The target was serine/arginine-rich splicing factor 6-like isoform X1 from Branchiostoma floridae.

Target sequence: MCGILLFLRKRYGPPARTNYRLIVEKLSSRCSWQDLKDYVRQAGEVTFADVHKQNRNEGIVDFATYRDMENARRKLDGTEIYGRKIKLVKS

Starting nanobody, numbered sequentially along the chain: QVQLQESGGGLVQAGGSLRLSCAASGRTSSIDFMGWFRQAPGKEREFVATINLFRGSTYYTDSVKGRFTISRDNAKNTVYLQMNSLKPDDTAVYYCAAIVLGGRSYYYYQGSIYWGQGTQVTVSS

Predicted structure:
Amino acid sequence: MCGILLFLRKRYGPPARTNYRLIVEKLSSRCSWQDLKDYVRQAGEVTFADVHKQNRNEGIVDFATYRDMENARRKLDGTEIYGRKIKLVKS
Amino acid sequence: QVQLQESGGGLVQAGGSLRLSCAASGRTSSIDFMGWFRQAPGKEREFVATINLFRGSTYYTDSVKGRFTISRDNAKNTVYLQMNSLKPDDTAVYYCAAIVLGGRSYYYYQGSIYWGQGTQVTVSS
């Protein structure tokens, strides 16, 4: 099992982490990391997402490319998830 | 949170063709990759093909290149494996897999991989 995942990562994924990160602020506490990933995927290829680590109203999203990150920032900053406007900040 | 249902397996003569389908349900918008693995009796499960659901890029194991094609229909949350020029060595149970990235358990190797129950492909000589 672990060898299969490593193989797929090497062949199909960007590096597990990238420098193309947005911090998502004002995130609803009801927003799961899956919700955030699904929402942001409309603007770019997401390689990682997580929410509510040390701050319940923040999340992070990593993108495959710089263009994906910038497209997401331009199109999604100030839009709503669960009725709350989010703010997208470059890391 | 993802369920996978394979179909399309069966008995076929060597040189023949089959098309496998894998329908995903549940939290399908979170899936990053889908693919096919196979397992013959007494052997380890081996990788066959995969597709990146965002980019559409594909990858195949060497023994199936030029004969098998993976494709997708995102509207139906379904991937297909078109298998042409089948050989007896292709006989196996074929499993669909879905890979979801992210969250606290969330590196590739600690992310979720979901498996279907498998569909039998038998290639007679």

All structures and binding effects described here are model predictions, and experiments might show something different.

## Candidate 1: I31Y+D32Y

Two neighbouring CDR1 residues of the starting design, the initial reference, became tyrosine. The backbone of I31 had hydrogen-bonded to target R41, and D32 had formed a salt bridge with target K37. Predicted affinity fell. The complex could not be modelled with confidence, so the new contacts were unknown. Removing the charge opposite K37 may have mattered, but so may the bulk of two adjacent rings.

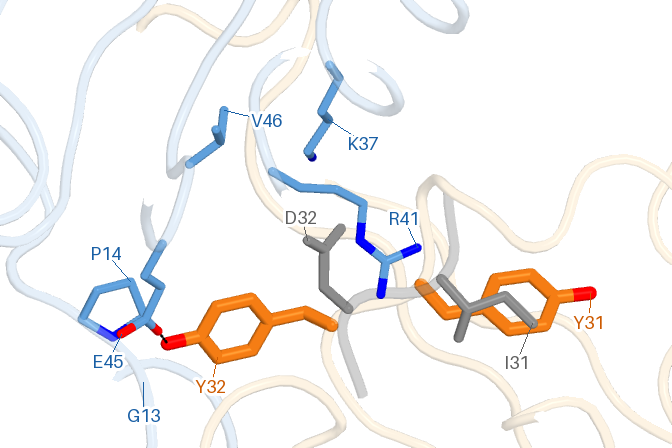
I31Y+D32Y near target K37, R41, E45 and V46, with old side chains in gray, new ones in orange and target residues in blue. Only one of the repeated predictions is pictured each time, with dashes for its possible hydrogen bonds; the text goes by what most predictions agree on, which may be fewer bonds.

## Candidate 2: F54R

In CDR2, F54 had rested against target G44 and E45. Replacing it with arginine brought a large predicted loss, and no reliable binding pose emerged. Although arginine could in principle pair with E45, a flat ring probably suited the exposed backbone around G44 better than a flexible, charged chain.

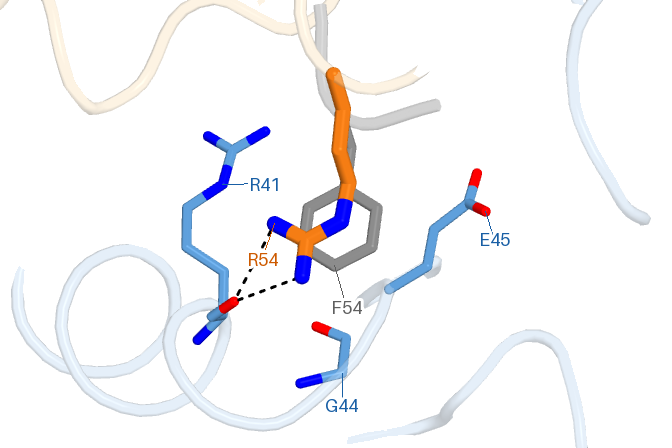
F54R beside target R41, G44 and E45.

## Candidate 3: S30L+F33Y

Both changes lay in CDR1. S30 had hydrogen-bonded to target D38 through its side chain and to K37 and D38 through its backbone, while F33 had packed against target Y12. The candidate scored above the reference in predicted affinity and replaced it.

L30 lay against Q34, K37 and D38 on the target helix and kept the backbone bond to K37, whereas Y33 had no persistent contact. The pose shifted, bringing binder Y109 onto target G13 and taking binder Y59 off target R11. Leucine may have helped by covering the nonpolar stems of polar side chains, but neither change was tested alone.

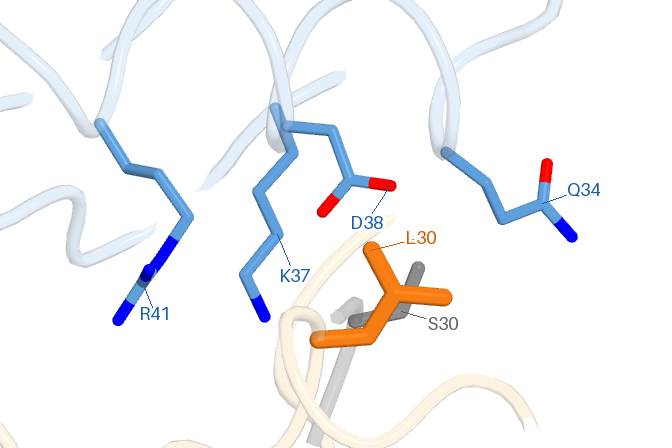
S30L among target Q34, K37, D38 and R41.

## Candidate 4: R27Y+D32E

This pair altered two charged CDR1 residues. R27 had packed against target Q34 and formed salt bridges with D35 and D38, and D32 had paired with target K37. Predicted affinity fell sharply, and the pose was too uncertain to interpret. Tyrosine could not supply the salt bridges of arginine, and glutamate placed its charge one carbon further out than aspartate. Either could have disturbed the pairing with the target helix.

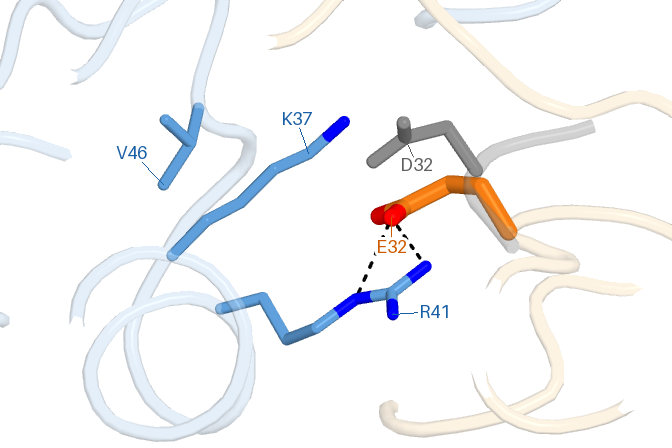
D32E near target K37, R41 and V46.

## Candidate 5: Y109W

Y109 in CDR3 had lain against target Y12, G13 and P14, with a hydrogen bond to the G13 backbone. With tryptophan there, predicted affinity was essentially unchanged, and the reference was retained. The pose moved, and W109 packed against target R9 instead. The larger ring appeared to have traded one set of contacts for another of similar value.

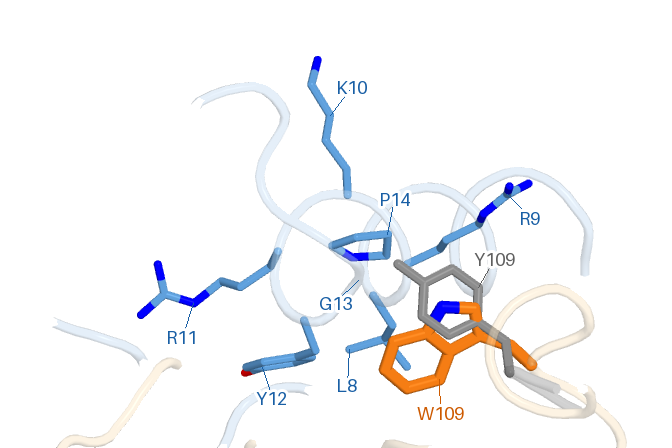
Y109W alongside the target segment from L8 to P14.

## Candidate 6: N52K

N52 in CDR2 had formed a hydrogen bond with target E45. Its change to lysine gave a predicted loss. K52 packed against E45 and formed a salt bridge with it, but binder Y109 lost contact with target G13. Binder R55 already paired with E45 in the starting design, so a second positive charge may have added too little to repay the cost of desolvating and ordering a lysine.

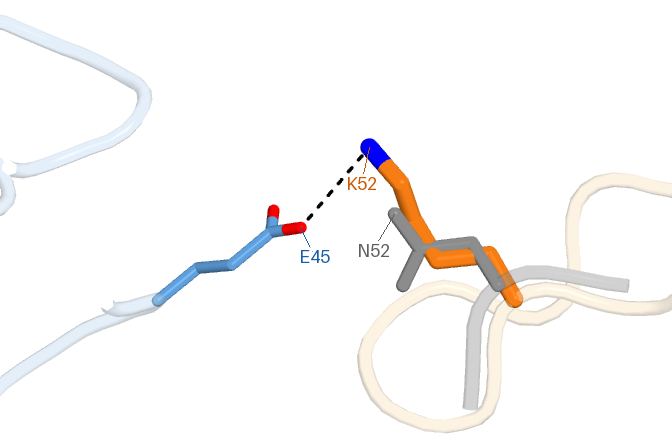
N52K opposite target E45.

## Candidate 7: Y59E

Y59 in CDR2, which had originally touched target F7, R11 and Y12, had no lasting contact in the reference. Predicted affinity rose when it became glutamate, and the change was carried forward.

E59 formed a salt bridge with target R11 and a hydrogen bond with Y12. The pose also shifted, so that binder R45, F47 and I113 packed against target I4, F7 and L8, respectively. A complementary charge at the polar end of this target helix probably helped to seat its hydrophobic face against the nanobody.

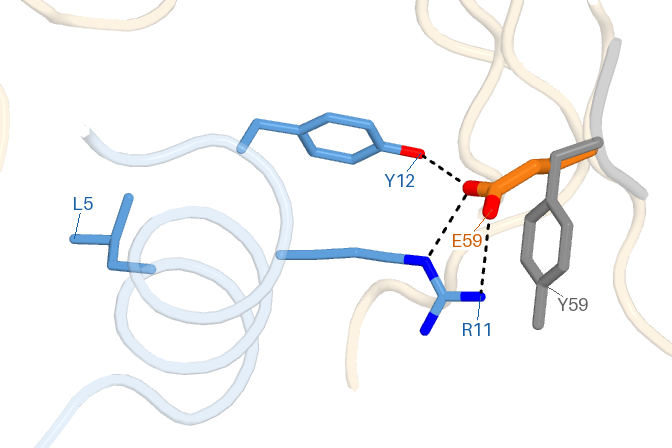
Y59E with target L5, R11 and Y12.

## Candidate 8: R27K

Lysine replaced R27 in CDR1, which had packed against target Q34, hydrogen-bonded to its backbone and formed salt bridges with D35 and D38. The candidate scored below the reference in predicted affinity. K27 held none of these contacts consistently, despite carrying the same charge. The broad guanidinium group of arginine, with its several hydrogen-bond donors, was probably needed to engage both aspartates.

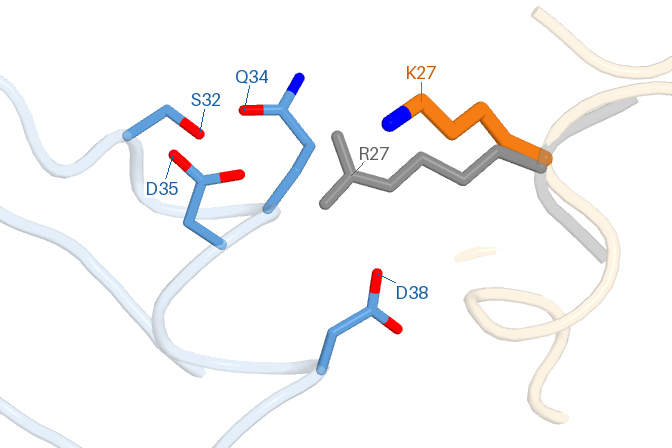
R27K near target S32, Q34, D35 and D38.

## Candidate 9: Y109W

This CDR3 change was repeated on the reference containing E59, in which Y109 had no stable contact with the target. There was no clear predicted gain or loss, and the change was not kept. W109 reached target L8, R9 and G13, but binder R45 lost its packing against target I4, which may have offset the added contacts.

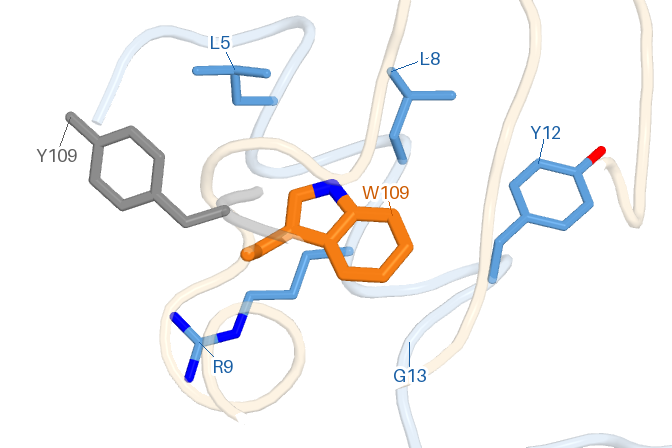
Y109W near target L5, L8, R9, Y12 and G13, with the old binder superimposed on the new pose.

## Candidate 10: L101N

L101 in CDR3 had packed against target Y12 and T47, and its backbone had hydrogen-bonded to target K37. Asparagine produced a predicted gain, making this candidate the reference. N101 preserved the bond to K37, added one to the backbone of Y12 and lay against G13 and P14. A short amide, similar in size to leucine, probably suited this site because it could satisfy an exposed backbone group where the target helix gave way to a loop.

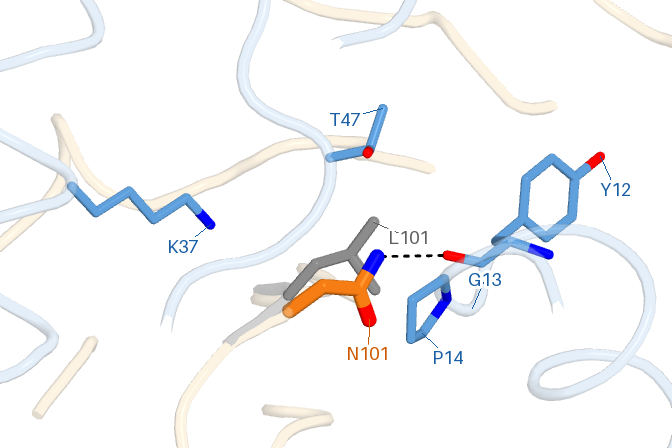
L101N among target Y12, G13, P14, K37 and T47.

## Candidate 11: L30Y

In CDR1, L30 had covered target Q34, K37 and D38 and made a backbone hydrogen bond to K37. Tyrosine lowered the predicted affinity. Y30 kept that bond and reached target W33 but no longer touched D38. Elsewhere, binder R104 met target K53 and binder Y106 met target P14. These added contacts did not explain the loss, although the rigid ring may have fitted the helix surface less well than leucine.

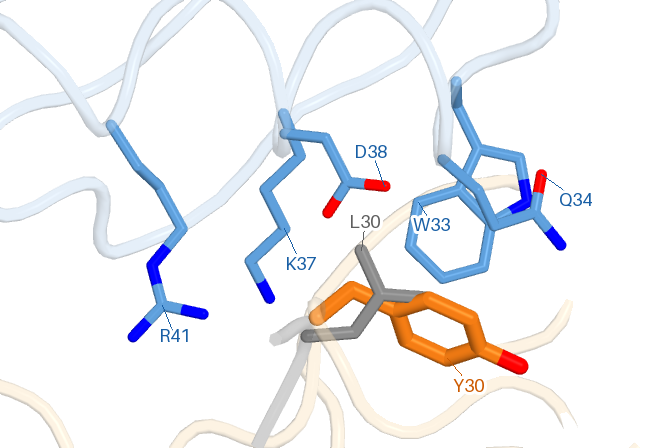
L30Y beside target W33, Q34, K37, D38 and R41.

## Candidate 12: G102R

G102 in CDR3, which had only grazed target W33, F48 and A49, was changed to arginine. The result was a large predicted loss. R102 merely brushed F48, and both of its neighbours in the loop suffered: binder V100 left target W33, and binder G103 lost its backbone hydrogen bond with target A49. Glycine probably allowed a close approach or a backbone conformation that arginine could not accommodate.

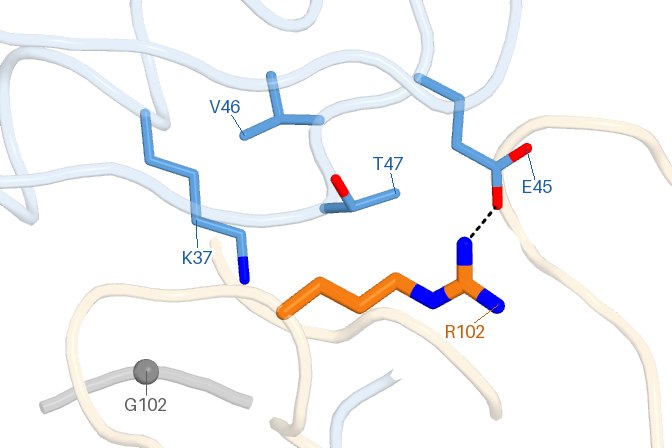
G102R near target K37, E45, V46 and T47, with the old binder superimposed on the new pose.

## Candidate 13: D32L+T50S

D32 in CDR1 had formed the salt bridge with target K37, and T50 in CDR2 had both packed against and hydrogen-bonded to target Y12. With the two changes, predicted affinity fell far below that of the reference, and no dependable pose was obtained. Leucine removed a charge and serine a methyl group. All three candidates that altered D32 had lost a confident pose, which suggested a need for aspartate, although each also carried a second change.

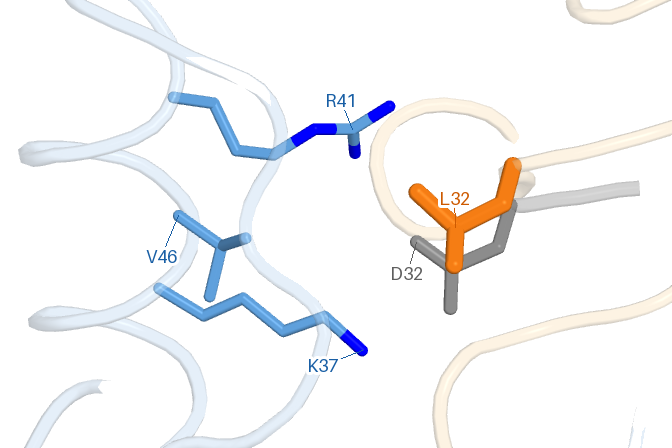
D32L near target K37, R41 and V46.

## Candidate 14: N101Q

N101 in CDR3 had hydrogen-bonded to the backbone of target Y12, touched G13 and P14, and bonded to K37 through its own backbone. Lengthening it to glutamine caused a steep fall in predicted affinity. Q101 retained both hydrogen bonds but packed against T47 instead of G13 and P14, and binder E59 lost its bond to Y12. The site therefore seemed to require an amide of the right length, with one extra methylene enough to disturb the fit around Y12.

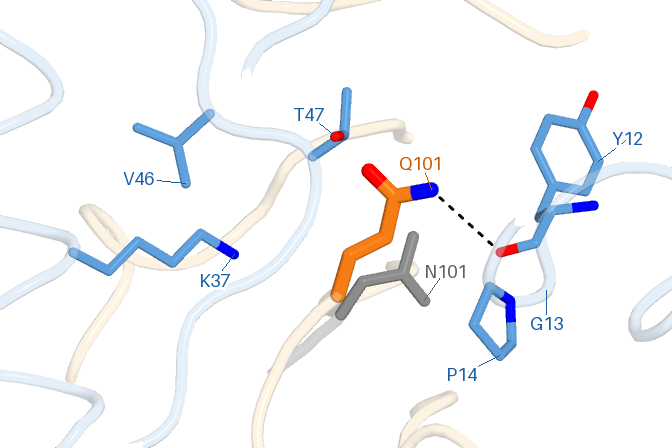
N101Q among target Y12, G13, P14, K37, V46 and T47.

## Candidate 15: Y109W

Tryptophan was next placed at this CDR3 position in the reference containing N101, where Y109 had touched only target R9. Predicted affinity rose, and the candidate became the reference.

W109 spread across target L8, R9, G13 and P14. Binder Y106 also gained contact with P14, while N101 lost it. The same change had been neutral twice, so its value evidently depended on its surroundings. N101 may have positioned the loop so that the larger ring could cover both the target helix and the turn beyond it.

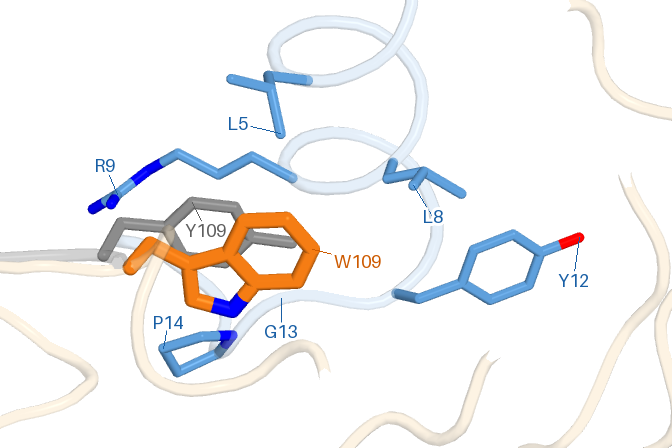
Y109W with target L5, L8, R9, Y12, G13 and P14.

## Candidate 16: F54E

Glutamate replaced F54 in CDR2, whose ring had still lain on target G44 and E45. The candidate scored far below the reference in predicted affinity. E54 touched E45 but not G44, and binder N101 regained target P14. Repulsion from E45 may have contributed, but arginine had also fared badly here, so loss of the ring's packing was the likelier common cause.

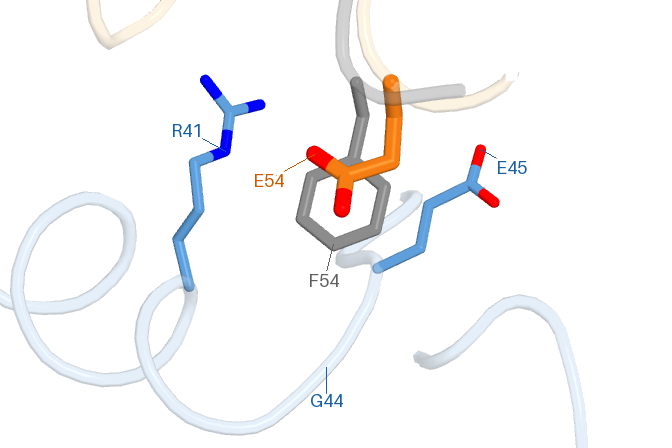
F54E beside target R41, G44 and E45.

## Candidate 17: L30Y

This CDR1 change was revisited on the reference containing W109, in which L30 had packed against target Q34 and K37 and kept its backbone bond to K37. A predicted loss followed. Y30 preserved those contacts and added target W33, while binder N101 touched target P14. As before, the contacts offered no clear explanation, and a wider footprint did not mean tighter predicted binding.

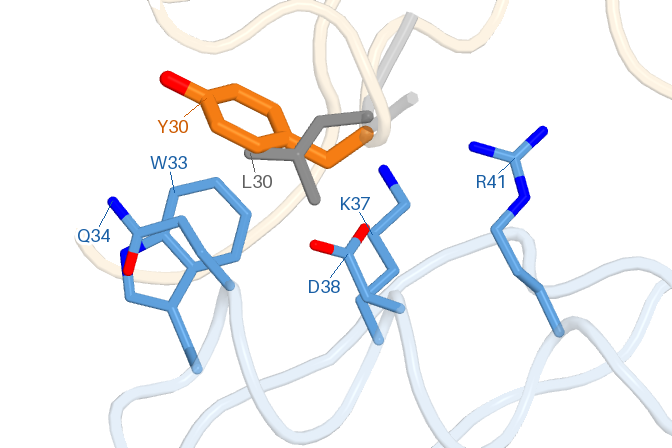
L30Y near target W33, Q34, K37, D38 and R41.

## The resulting design

The best design was candidate 15, which carried S30L+F33Y+Y59E+L101N+Y109W. It scored far above the starting nanobody in predicted affinity, and its interface was modelled with confidence.

Its sequence was: QVQLQESGGGLVQAGGSLRLSCAASGRTSLIDYMGWFRQAPGKEREFVATINLFRGSTEYTDSVKGRFTISRDNAKNTVYLQMNSLKPDDTAVYYCAAIVNGGRSYYYWQGSIYWGQGTQVTVSS

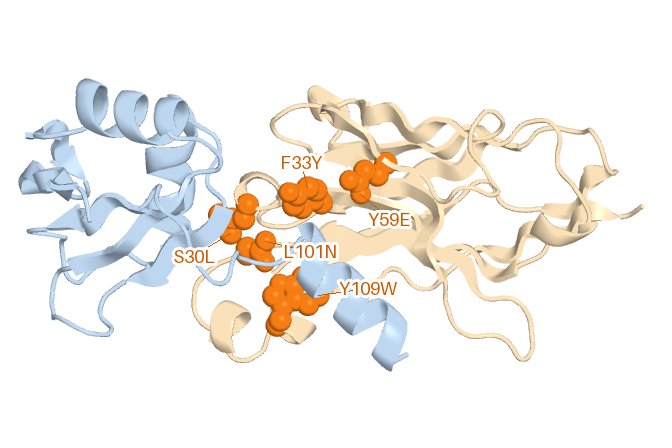
The final complex, with the target in pale blue, the binder in pale orange and the side chains that differ from the start as orange spheres.

## What the predictions favoured

Against the target helix bearing Q34, D35, K37 and D38, the predictions favoured arginine at binder position 27 and leucine over tyrosine at 30, and probably aspartate at 32. At target G44 and E45, they favoured the ring of binder F54 over either charge, with a neutral hydrogen-bonding N52 alongside and R55 supplying the salt bridges.

The target's N-terminal helix was met by hydrophobic side chains, with binder F37, F47, I113 and W115 covering target I4, F7 and L8. At its polar end, glutamate was preferred at binder position 59, opposite target R11 and Y12, while binder Y33, T50 and I99 packed around Y12. In CDR3, the predictions favoured a short amide at 101, glycine at 102 beside the backbone pairing of G103 with target A49, and tryptophan at 109 once the other retained changes were present.

The changes to avoid were charges at 54, a large side chain at 102, lysine at 52, and the seemingly conservative R27K and N101Q. In these models, matching charge or chemical group was not enough unless the length and shape of the side chain also fitted.